# Nanobody variants against the MgtE intracellular domain

Target, an MgtE magnesium transporter intracellular domain-containing protein from the Terrabacteria group: MKYTDLLPFLDREELNKVVQEVMNGELKNVKLDALFPFLDRTTLNELVQHFIEKKDAKMLQRMLPFISRKSVELIYQSAEKGEIPNFEVEQCIPFLGSDQIKQIFRDLIQKESSETESDEDDQEDEEENE

Starting nanobody (VHH): EVQLVESGGGVVQPGGSLRLSCAASGFTVRYAVLYWYRQAAGIERELIASIWGEGYTSYVDSVKGRFTISRDNSENTMYLQMNSLRAEDTGLYYCAAHIRDRWGDFYDYWGQGTLVTVSS

The predicted pose of the binder on its target:
């Protein structure tokens, strides 16, 4: 019997404890991706921050289908600033909301249409709505 | 809208086989936790098999080795292959899905059930 066989029968408090022990380094070699669909939003948000700090592009990519749009946007912004080496920002696109996609589209068009003038001529006139 | 539609139930003799299907719409099965439940008359629903993630599976002891859960992500469909059927496997079989919304909250959805009768 593998421990992953038990996941559907465990409550969230037990799963959250396992995640905390992994993040603190007290448990190693845990298949965290198997836990993602069972974890609550708070625990997933902590894991996102944890793996951004660890610069773990592969784990963040695996998390994308299971986290909120706000967390996906956080990963996108961190990766665009170069804070997550080897993370391809395009991986976030399928998991972002319509308004976030529209903003990215406008930013890319403005960058390409700047006709060799400053690339930083974008306007920060959008509210941070979702 | 989320919908789950079971099919494949029927009457079978002990030792026989059936394959149940659960066609899903309104969400991507790849990112959900998918379940098969069964309910014998007068008894509460019982979780019997689960599939999620990269292909992780879980079974209750009474069906291990006899039942196999699988999914086809391209057809957005889950299956339950039931072999070596016994009289105690008789009941309504439900597919269910545990789906995360855009805010990170979970919702459970249920199919209507398909009847499996194992009788000699």
């Amino acid at each position: 019997m593998k421990y992953t066989d038990l996941l559907p029968f465990l409550d969230r408090e037990e799963l959250n404890k396992v995640v905390q022990e992994v993040m603190n380094g007290e448990l190693k070699n845990v298949k965290l991706d198997a836990l993602f669909p069972f974890l609550d939003r708070t625990t997933l948000n902590e894991l996102v921050q944890h793996f951004i700090e660890k610069k773990d592009a592969k784990m963040l990519q695996r998390m994308l289908p299971f986290i909120s749009r706000k967390s996906v946007e956080l990963i996108y912004q961190s990766a665009e600033k170069g804070e997550i080496p080897n993370f391809e920002v395009e991986q976030c696109i399928p998991f972002l909301g319509s308004d976030q996609i529209k903003q990215i589209f406008r930013d890319l068009i403005q960058k390409e249409s700047s006709e060799t003038e400053s690339d930083e001529d974008d306007q920060e006139d959008e509210e941070e709505n979702e | 809208e989320v919908q789950l539609v079971e099919s494949g139930g029927g009457v079978v003799q002990p030792g026989g086989s059936l394959r149940l299907s659960c066609a899903a719409s309104g969400f991507t099965v790849r990112y959900a936790v998918l379940y098969w439940y069964r309910q014998a008359a007068g008894i509460e629903r019982e979780l019997i098999a689960s599939i999620w993630g990269e292909g992780y599976t879980s079974y209750v002891d009474s069906v291990k080795g006899r039942f196999t859960i699988s999914r086809d992500n391209s057809e957005n469909t889950m299956y339950l292959q039931m072999n070596s059927l016994r009289a105690e496997d008789t009941g309504l079989y439900y597919c269910a899905a545990h789906i995360r919304d855009r805010w990170g909250d979970f919702y459970d959805y249920w199919g209507q059930g398909t009847l499996v009768t194992v009788s000699s």

The site is mostly helical. Three proline-phenylalanine pairs of the target, P8/F9, P37/F38 and P65/F66, form a nonpolar surface, accompanied by acidic D5 and D33 and basic R12, R41, R62 and R69. All structures and outcomes here come from computational predictions assessed at the interface, not from measurements.

Numbering is sequential along each chain and follows no antibody scheme. Edits always refer to the binder, and each variant is compared with the parent, the best design so far.

## The CDR2 aromatics and the CDR3 loop

The first variant is W52F+D105Y+F106D. Binder W52 lies against target L7, P8, P37 and F38 and hydrogen-bonds to the A34 backbone. D105 grazes target R41, and F106 covers target P37, F38 and L39. The combination is predicted to impair binding. No reliable complex emerges, so the new contacts are unknown, but phenylalanine lacks the ring NH that lets tryptophan donate a hydrogen bond.

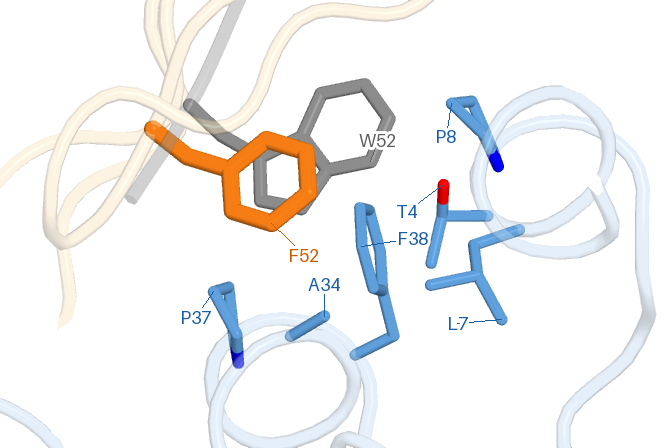
W52F, with the old side chain in gray, the new one in orange and target residues including P8, A34 and F38 in blue. In every panel, a dashed line is a polar contact in that particular model; the text follows the consensus of the predictions, so the two can differ.

Y56F+R100W replaces a tyrosine that touches target T4, D33 and A34 and hydrogen-bonds to D33. It also replaces an arginine that rests on target F66 and hydrogen-bonds to the target backbone at F36, P37, L39 and F66. Predicted affinity decreases. The binder's placement becomes uncertain, plausibly because both the hydroxyl and the guanidinium group are gone.

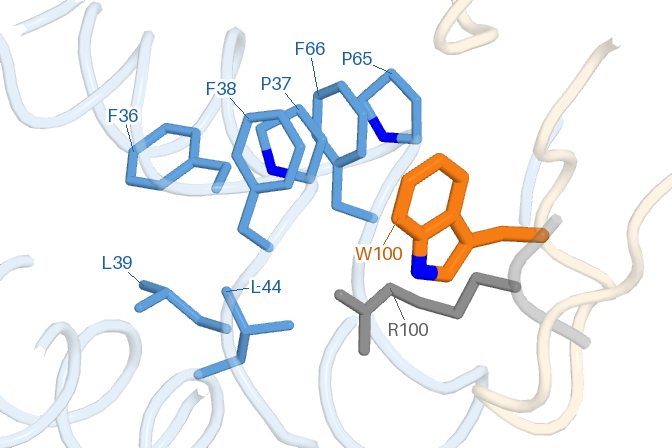
R100W beside target F36, P37, L39 and F66.

In W52Y+T57P, the tryptophan on target P8 and F38 changes along with a threonine that only skims target D5. This pair is expected to hurt, and it yields no dependable pose. Tyrosine may not reproduce the indole's fit, and proline may strain the CDR2 backbone.

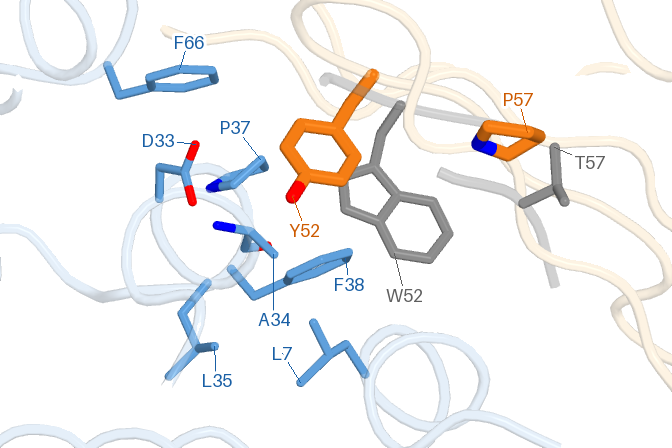
W52Y+T57P near target L7, A34, P37 and F38.

W52V+Y56R+S58R+F106W alters the aromatics on target P37 and F38 and the tyrosine on target D33. It also removes S58, which contacts target D5 and P8 and hydrogen-bonds to the D5 backbone. The set is predicted to be damaging. With no clear binding mode to inspect, the loss of aromatic surface from CDR2 is a reasonable guess at the cause.

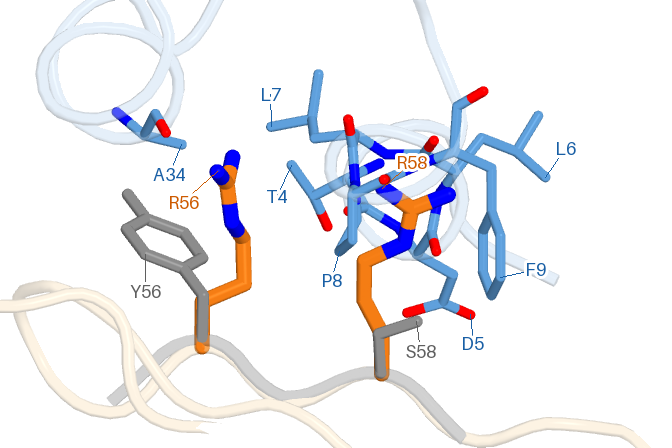
S58R and Y56R, overlaid on the parent's pose, with target T4, D5, P8 and A34.

Next comes V33F+R102E+F106Y. Binder V33 and F106 both meet target P37 and F38, while R102 pairs backbone to backbone with target R69, bringing like charges together. Predicted affinity goes down, and the complex is poorly defined. Glutamate should ease the repulsion, so suspicion falls on the added bulk at 33 or 106, although neither edit is isolated.

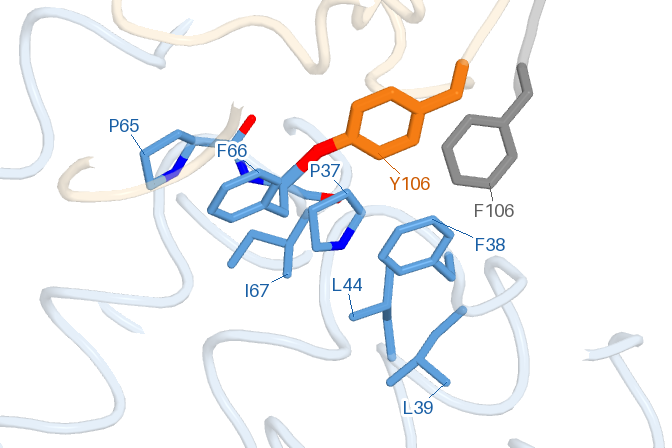
F106Y among target P37, F38, L39 and F66.

W52Y+W103D exchanges the tryptophan that hydrogen-bonds to target A34 and another whose backbone hydrogen-bonds to target R41. Together the edits are predicted to impair binding. The nanobody finds no convincing position. An acid near target R41 looks sensible, but any benefit may be outweighed by losing the two large rings.

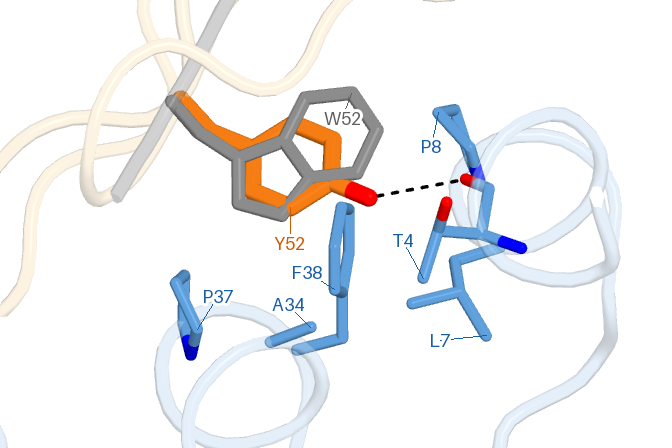
W52Y facing target L7, P8, A34 and F38.

## The surface around target P65 and R69

Y31N+R102D+F106P changes the tyrosine lying on target P65 and F66, the arginine beside target R69, and the phenylalanine over target P37 to L39. The variant is predicted to be advantageous and becomes the parent.

Binder D102 keeps the backbone pairing with target R69 and adds a salt bridge to it. N31 contacts target P65 and F95, while P106 just brushes target R12. Elsewhere, binder E54 trades its closeness to acidic target D33 for contact with target R62, and R100 loses its hydrogen bond to target F66. Better charge matching probably contributes, though the three edits cannot be separated.

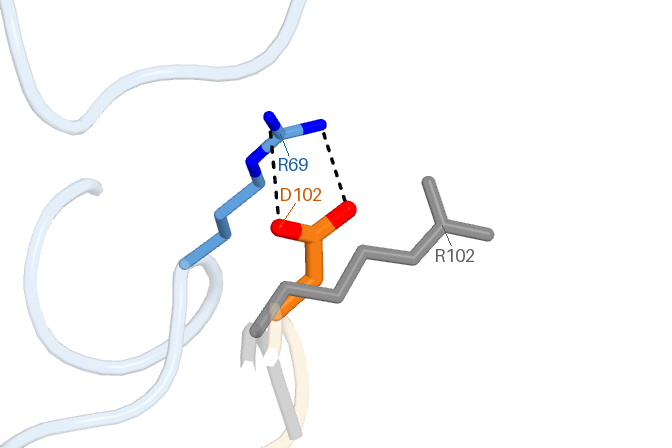
R102D next to target R69.

## The face over target P8 and F38

S50I+W52Y+T57R+R100F replaces two small residues in light contact with the target, S50 at P8 and T57 at D5. It also replaces W52 and R100, which hydrogen-bond to the target backbone at A34 and at P37 and L39, respectively. Predicted affinity decreases sharply. No trustworthy pose remains, perhaps because anchors in CDR2 and CDR3 are disturbed at once.

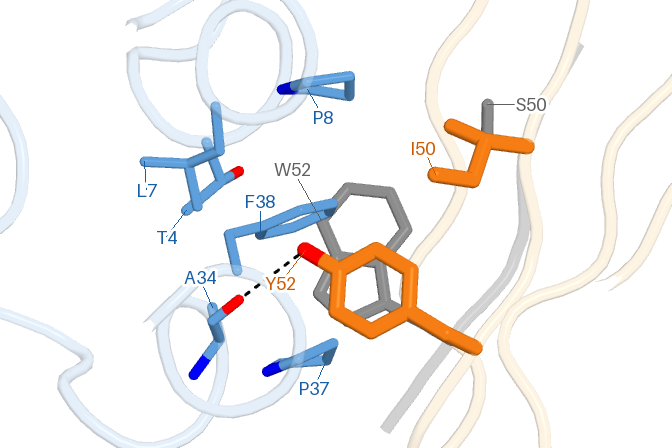
W52Y and S50I with target L7, P8, P37 and F38.

With Y56R+S58Y+P106D, the binder gives up its hydrogen-bonding partners for target D33 and D5, plus the proline near target R12. This is expected to hurt badly. The docking is too uncertain to interpret, but arginine may be a poor substitute for the ring at 56, and position 58 may lack room for tyrosine.

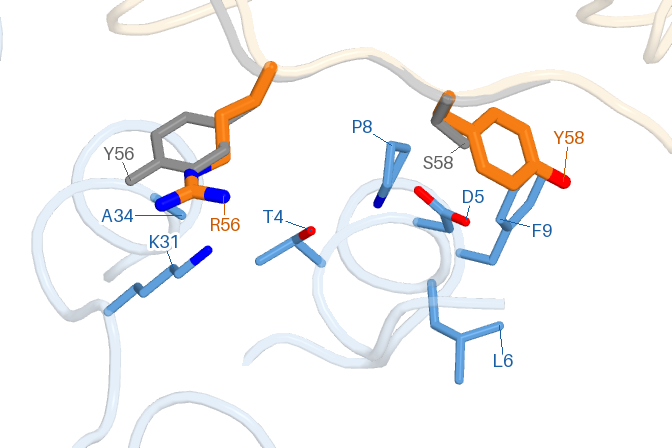
Y56R and S58Y, laid onto the parent's pose, near target T4, D5, P8 and K31.

Y35R+P106L edits two residues with only glancing contacts, Y35 with target F38 and P106 with target R12. The pair is predicted to be tolerated, with essentially no change, and the parent stays. R35 brushes target P8 and F38, and L106 brushes target P37 to L39. Small shifts elsewhere may cancel out. Binder S50 gains contact with target P8 and R100 regains its bond to target F66, while N31 and E54 let go of target F95 and R62.

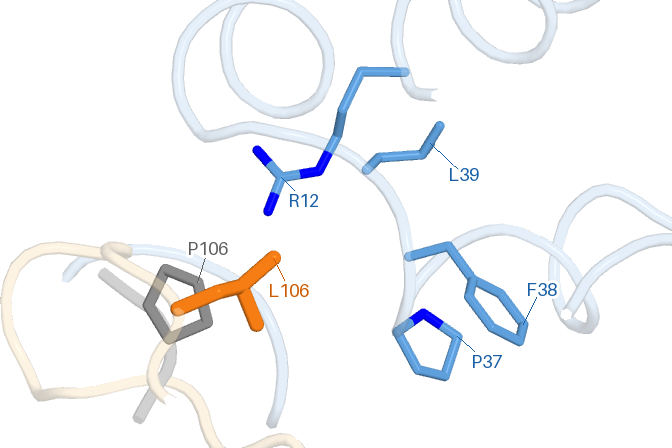
P106L beside target R12, P37, F38 and L39.

## The basic rim and the P37 patch

E54D+D102F changes two binder acids that form salt bridges, E54 with target R62 and D102 with target R69. It is predicted to be severely damaging, leaving no well-defined complex. Phenylalanine cannot form a salt bridge, and the shorter aspartate may fall short of target R62.

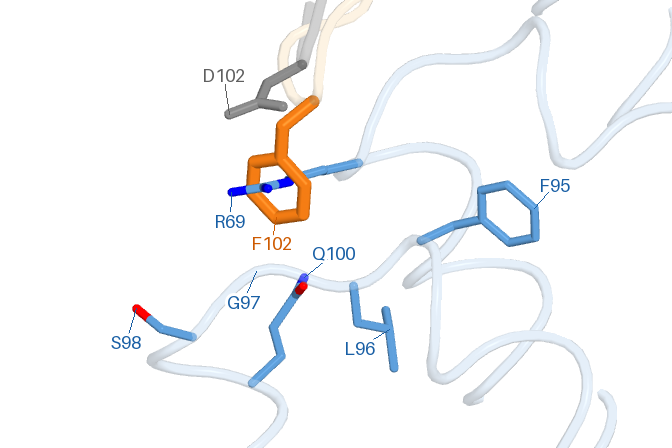
D102F, overlaid on the parent's pose, with target R69, F95 and L96.

Both residues replaced in V33F+W52L sit on target P37 and F38, with W52 also reaching target L7, P8 and A34. Predicted affinity drops steeply. The binding mode is unresolved, but a new ring at 33 seems unable to stand in for the one removed from 52, and it may crowd the patch.

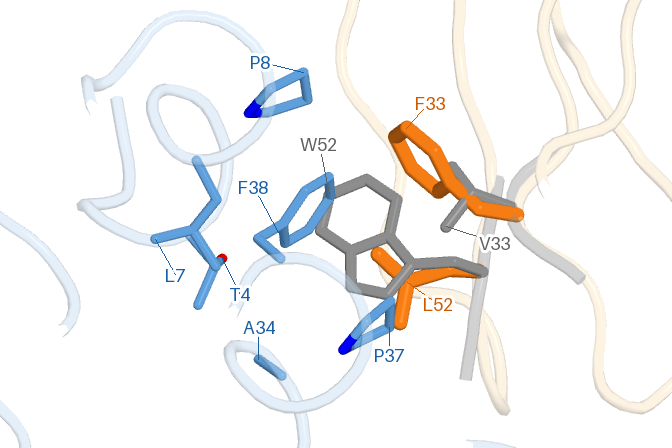
V33F+W52L, laid onto the parent's pose, against target P8, A34, P37 and F38.

T57F+S58R+R100Y+D102I spans two loops. T57 and S58 lie by target D5, R100 bonds to the backbone of target P37 and L39, and D102 pairs with target R69. The edits are predicted to impair binding greatly, and no credible pose results. Loss of the acid at 102 and crowding at 58 are both possible causes.

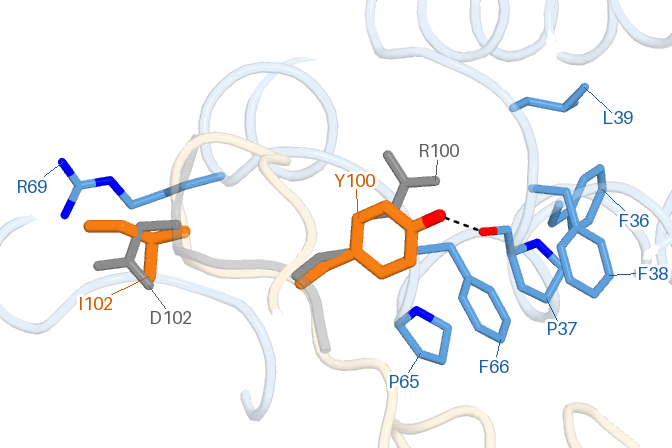
R100Y and D102I with target P37, L39, F66 and R69.

Y59E+R100Y changes a tyrosine with no lasting target contact and the arginine that holds target P37, L39 and F66. Predicted affinity increases, making this the new parent.

Binder Y100 keeps a hydrogen bond to the target P37 backbone and lies against P37 and F66. The bond to target L39 is lost, as is the contact of binder Y56 with target T4. Ring packing may compensate, while the contacts reveal no role for E59. Tyrosine at 100 is therefore unlikely to explain the previous variant's result alone.

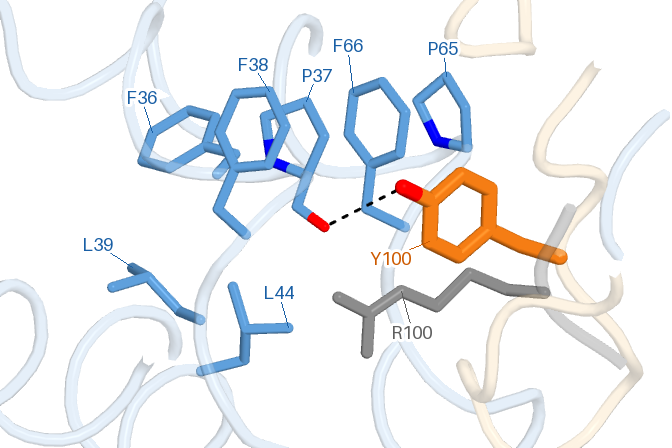
R100Y among target P37, F38, L39 and F66.

## CDR1 and the flanks of CDR3

N31Y+W103D restores tyrosine where asparagine touches target P65 and F95, and replaces a tryptophan that now only skims target R41 and S68. The variant is expected to hurt substantially.

Y31 meets the same target pair, and the D103 backbone hydrogen-bonds to target R41. Binder S58 loses target P8, while Y56 regains target T4 and Y100 bonds to the target L39 backbone. These contacts do not explain so large a loss. One possibility is that W103 supports the shape of CDR3.

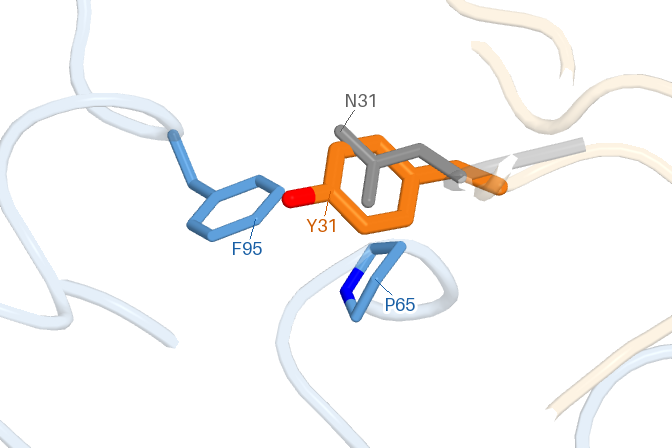
N31Y beside target P65 and F95.

In H98E+Y100R, a histidine with no persistent target contact becomes an acid, and the tyrosine on target P37 and F66 returns to arginine. This is predicted to be strongly damaging.

The binder shifts, and its N31 loses target F95. R100 bonds to the backbone of target P37 and L39 but sits near the positive charge of target R12. E98 makes only faint contact with target R12 and P37, so it may leave that repulsion unrelieved.

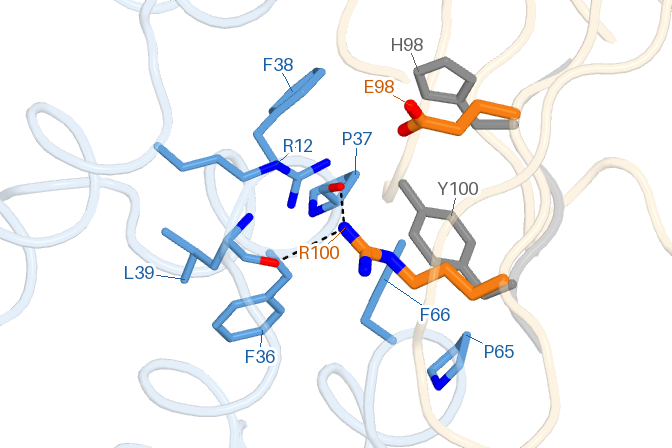
H98E+Y100R near target R12, P37, L39 and F66.

N31Y+S58A+H98E+Y100R repeats those two edits and also changes the asparagine on target P65 and F95 and the serine that hydrogen-bonds to the target D5 backbone. The combination is predicted to improve binding and is carried forward.

Binder E98 now forms a salt bridge with target R12, and R100 holds target P37, L39 and F66 without the close like charge. Y31 rests on target P65 and F95, and A58 fits against target D5 and P8 without a hydrogen bond. Binder Y35 gains a hydrogen bond to target R12, and L47 and S50 close onto target P8. Only N31Y+S58A separates this variant from the previous one, so one or both edits probably seat the binder where E98 can reach its partner.

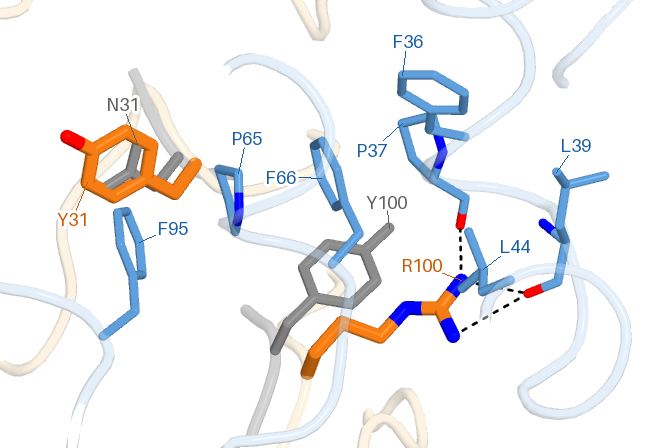
Y100R and N31Y with target P37, L39, P65, F66 and F95.

E54G+I99V+W103D removes the salt bridge to target R62, trims an isoleucine with no stable target contact, and replaces the tryptophan near target R41 and S68. A large decrease in affinity is predicted, and the binder can no longer be placed reliably. The lost charge pair or looser loops could be responsible. Every variant containing W103D fares worse, although the edit is never tested alone.

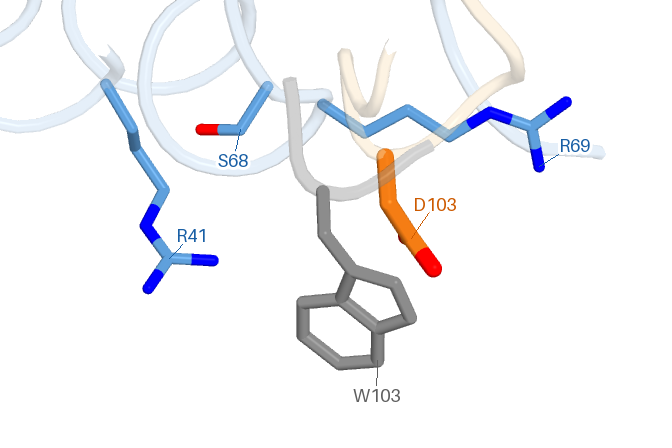
W103D, overlaid on the parent's pose, by target R41, S68 and R69.

## The whole interface

The best design comes from the N31Y+S58A+H98E+Y100R variant. Because positions 31 and 100 return to their original residues, it differs from the start by S58A+Y59E+H98E+R102D+F106P. It is predicted to bind far better than the start, and its interface is modelled with confidence.

Final sequence: EVQLVESGGGVVQPGGSLRLSCAASGFTVRYAVLYWYRQAAGIERELIASIWGEGYTAEVDSVKGRFTISRDNSENTMYLQMNSLRAEDTGLYYCAAEIRDDWGDPYDYWGQGTLVTVSS

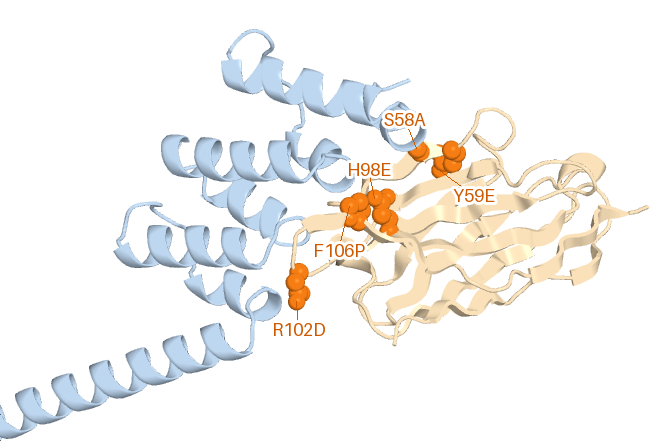
The final complex, with the target in pale blue, the binder in pale orange and side chains that differ from the start as orange spheres.

The predictions favor a binder that covers the target's proline-phenylalanine pairs and hydrogen-bonds to the backbone nearby. Binder W52 and V33 cover target P37 and F38, Y56 bonds to target D33, and L47, S50, V60 and a small residue at 58 fit around target P8 and F9. Depending on the accompanying edits, binder position 100 accepts arginine or tyrosine, both donors to the target P37 backbone, and position 31 accepts tyrosine or asparagine. Position 106 does not need an aromatic ring.

Around this core, the predictions favor complementary charges. Binder E54, E98, D102 and D105 pair with target R62, R12, R69 and R41, respectively, and binder K64 pairs with target D5. An acid appears useful only when the pose brings it to its partner.

All the evidence comes from combined edits, so the warnings are inferences. The predictions disfavor replacing binder W52, Y56 or W103, putting bulky side chains at 33 or 58, and giving up the salt bridges at 54 and 102.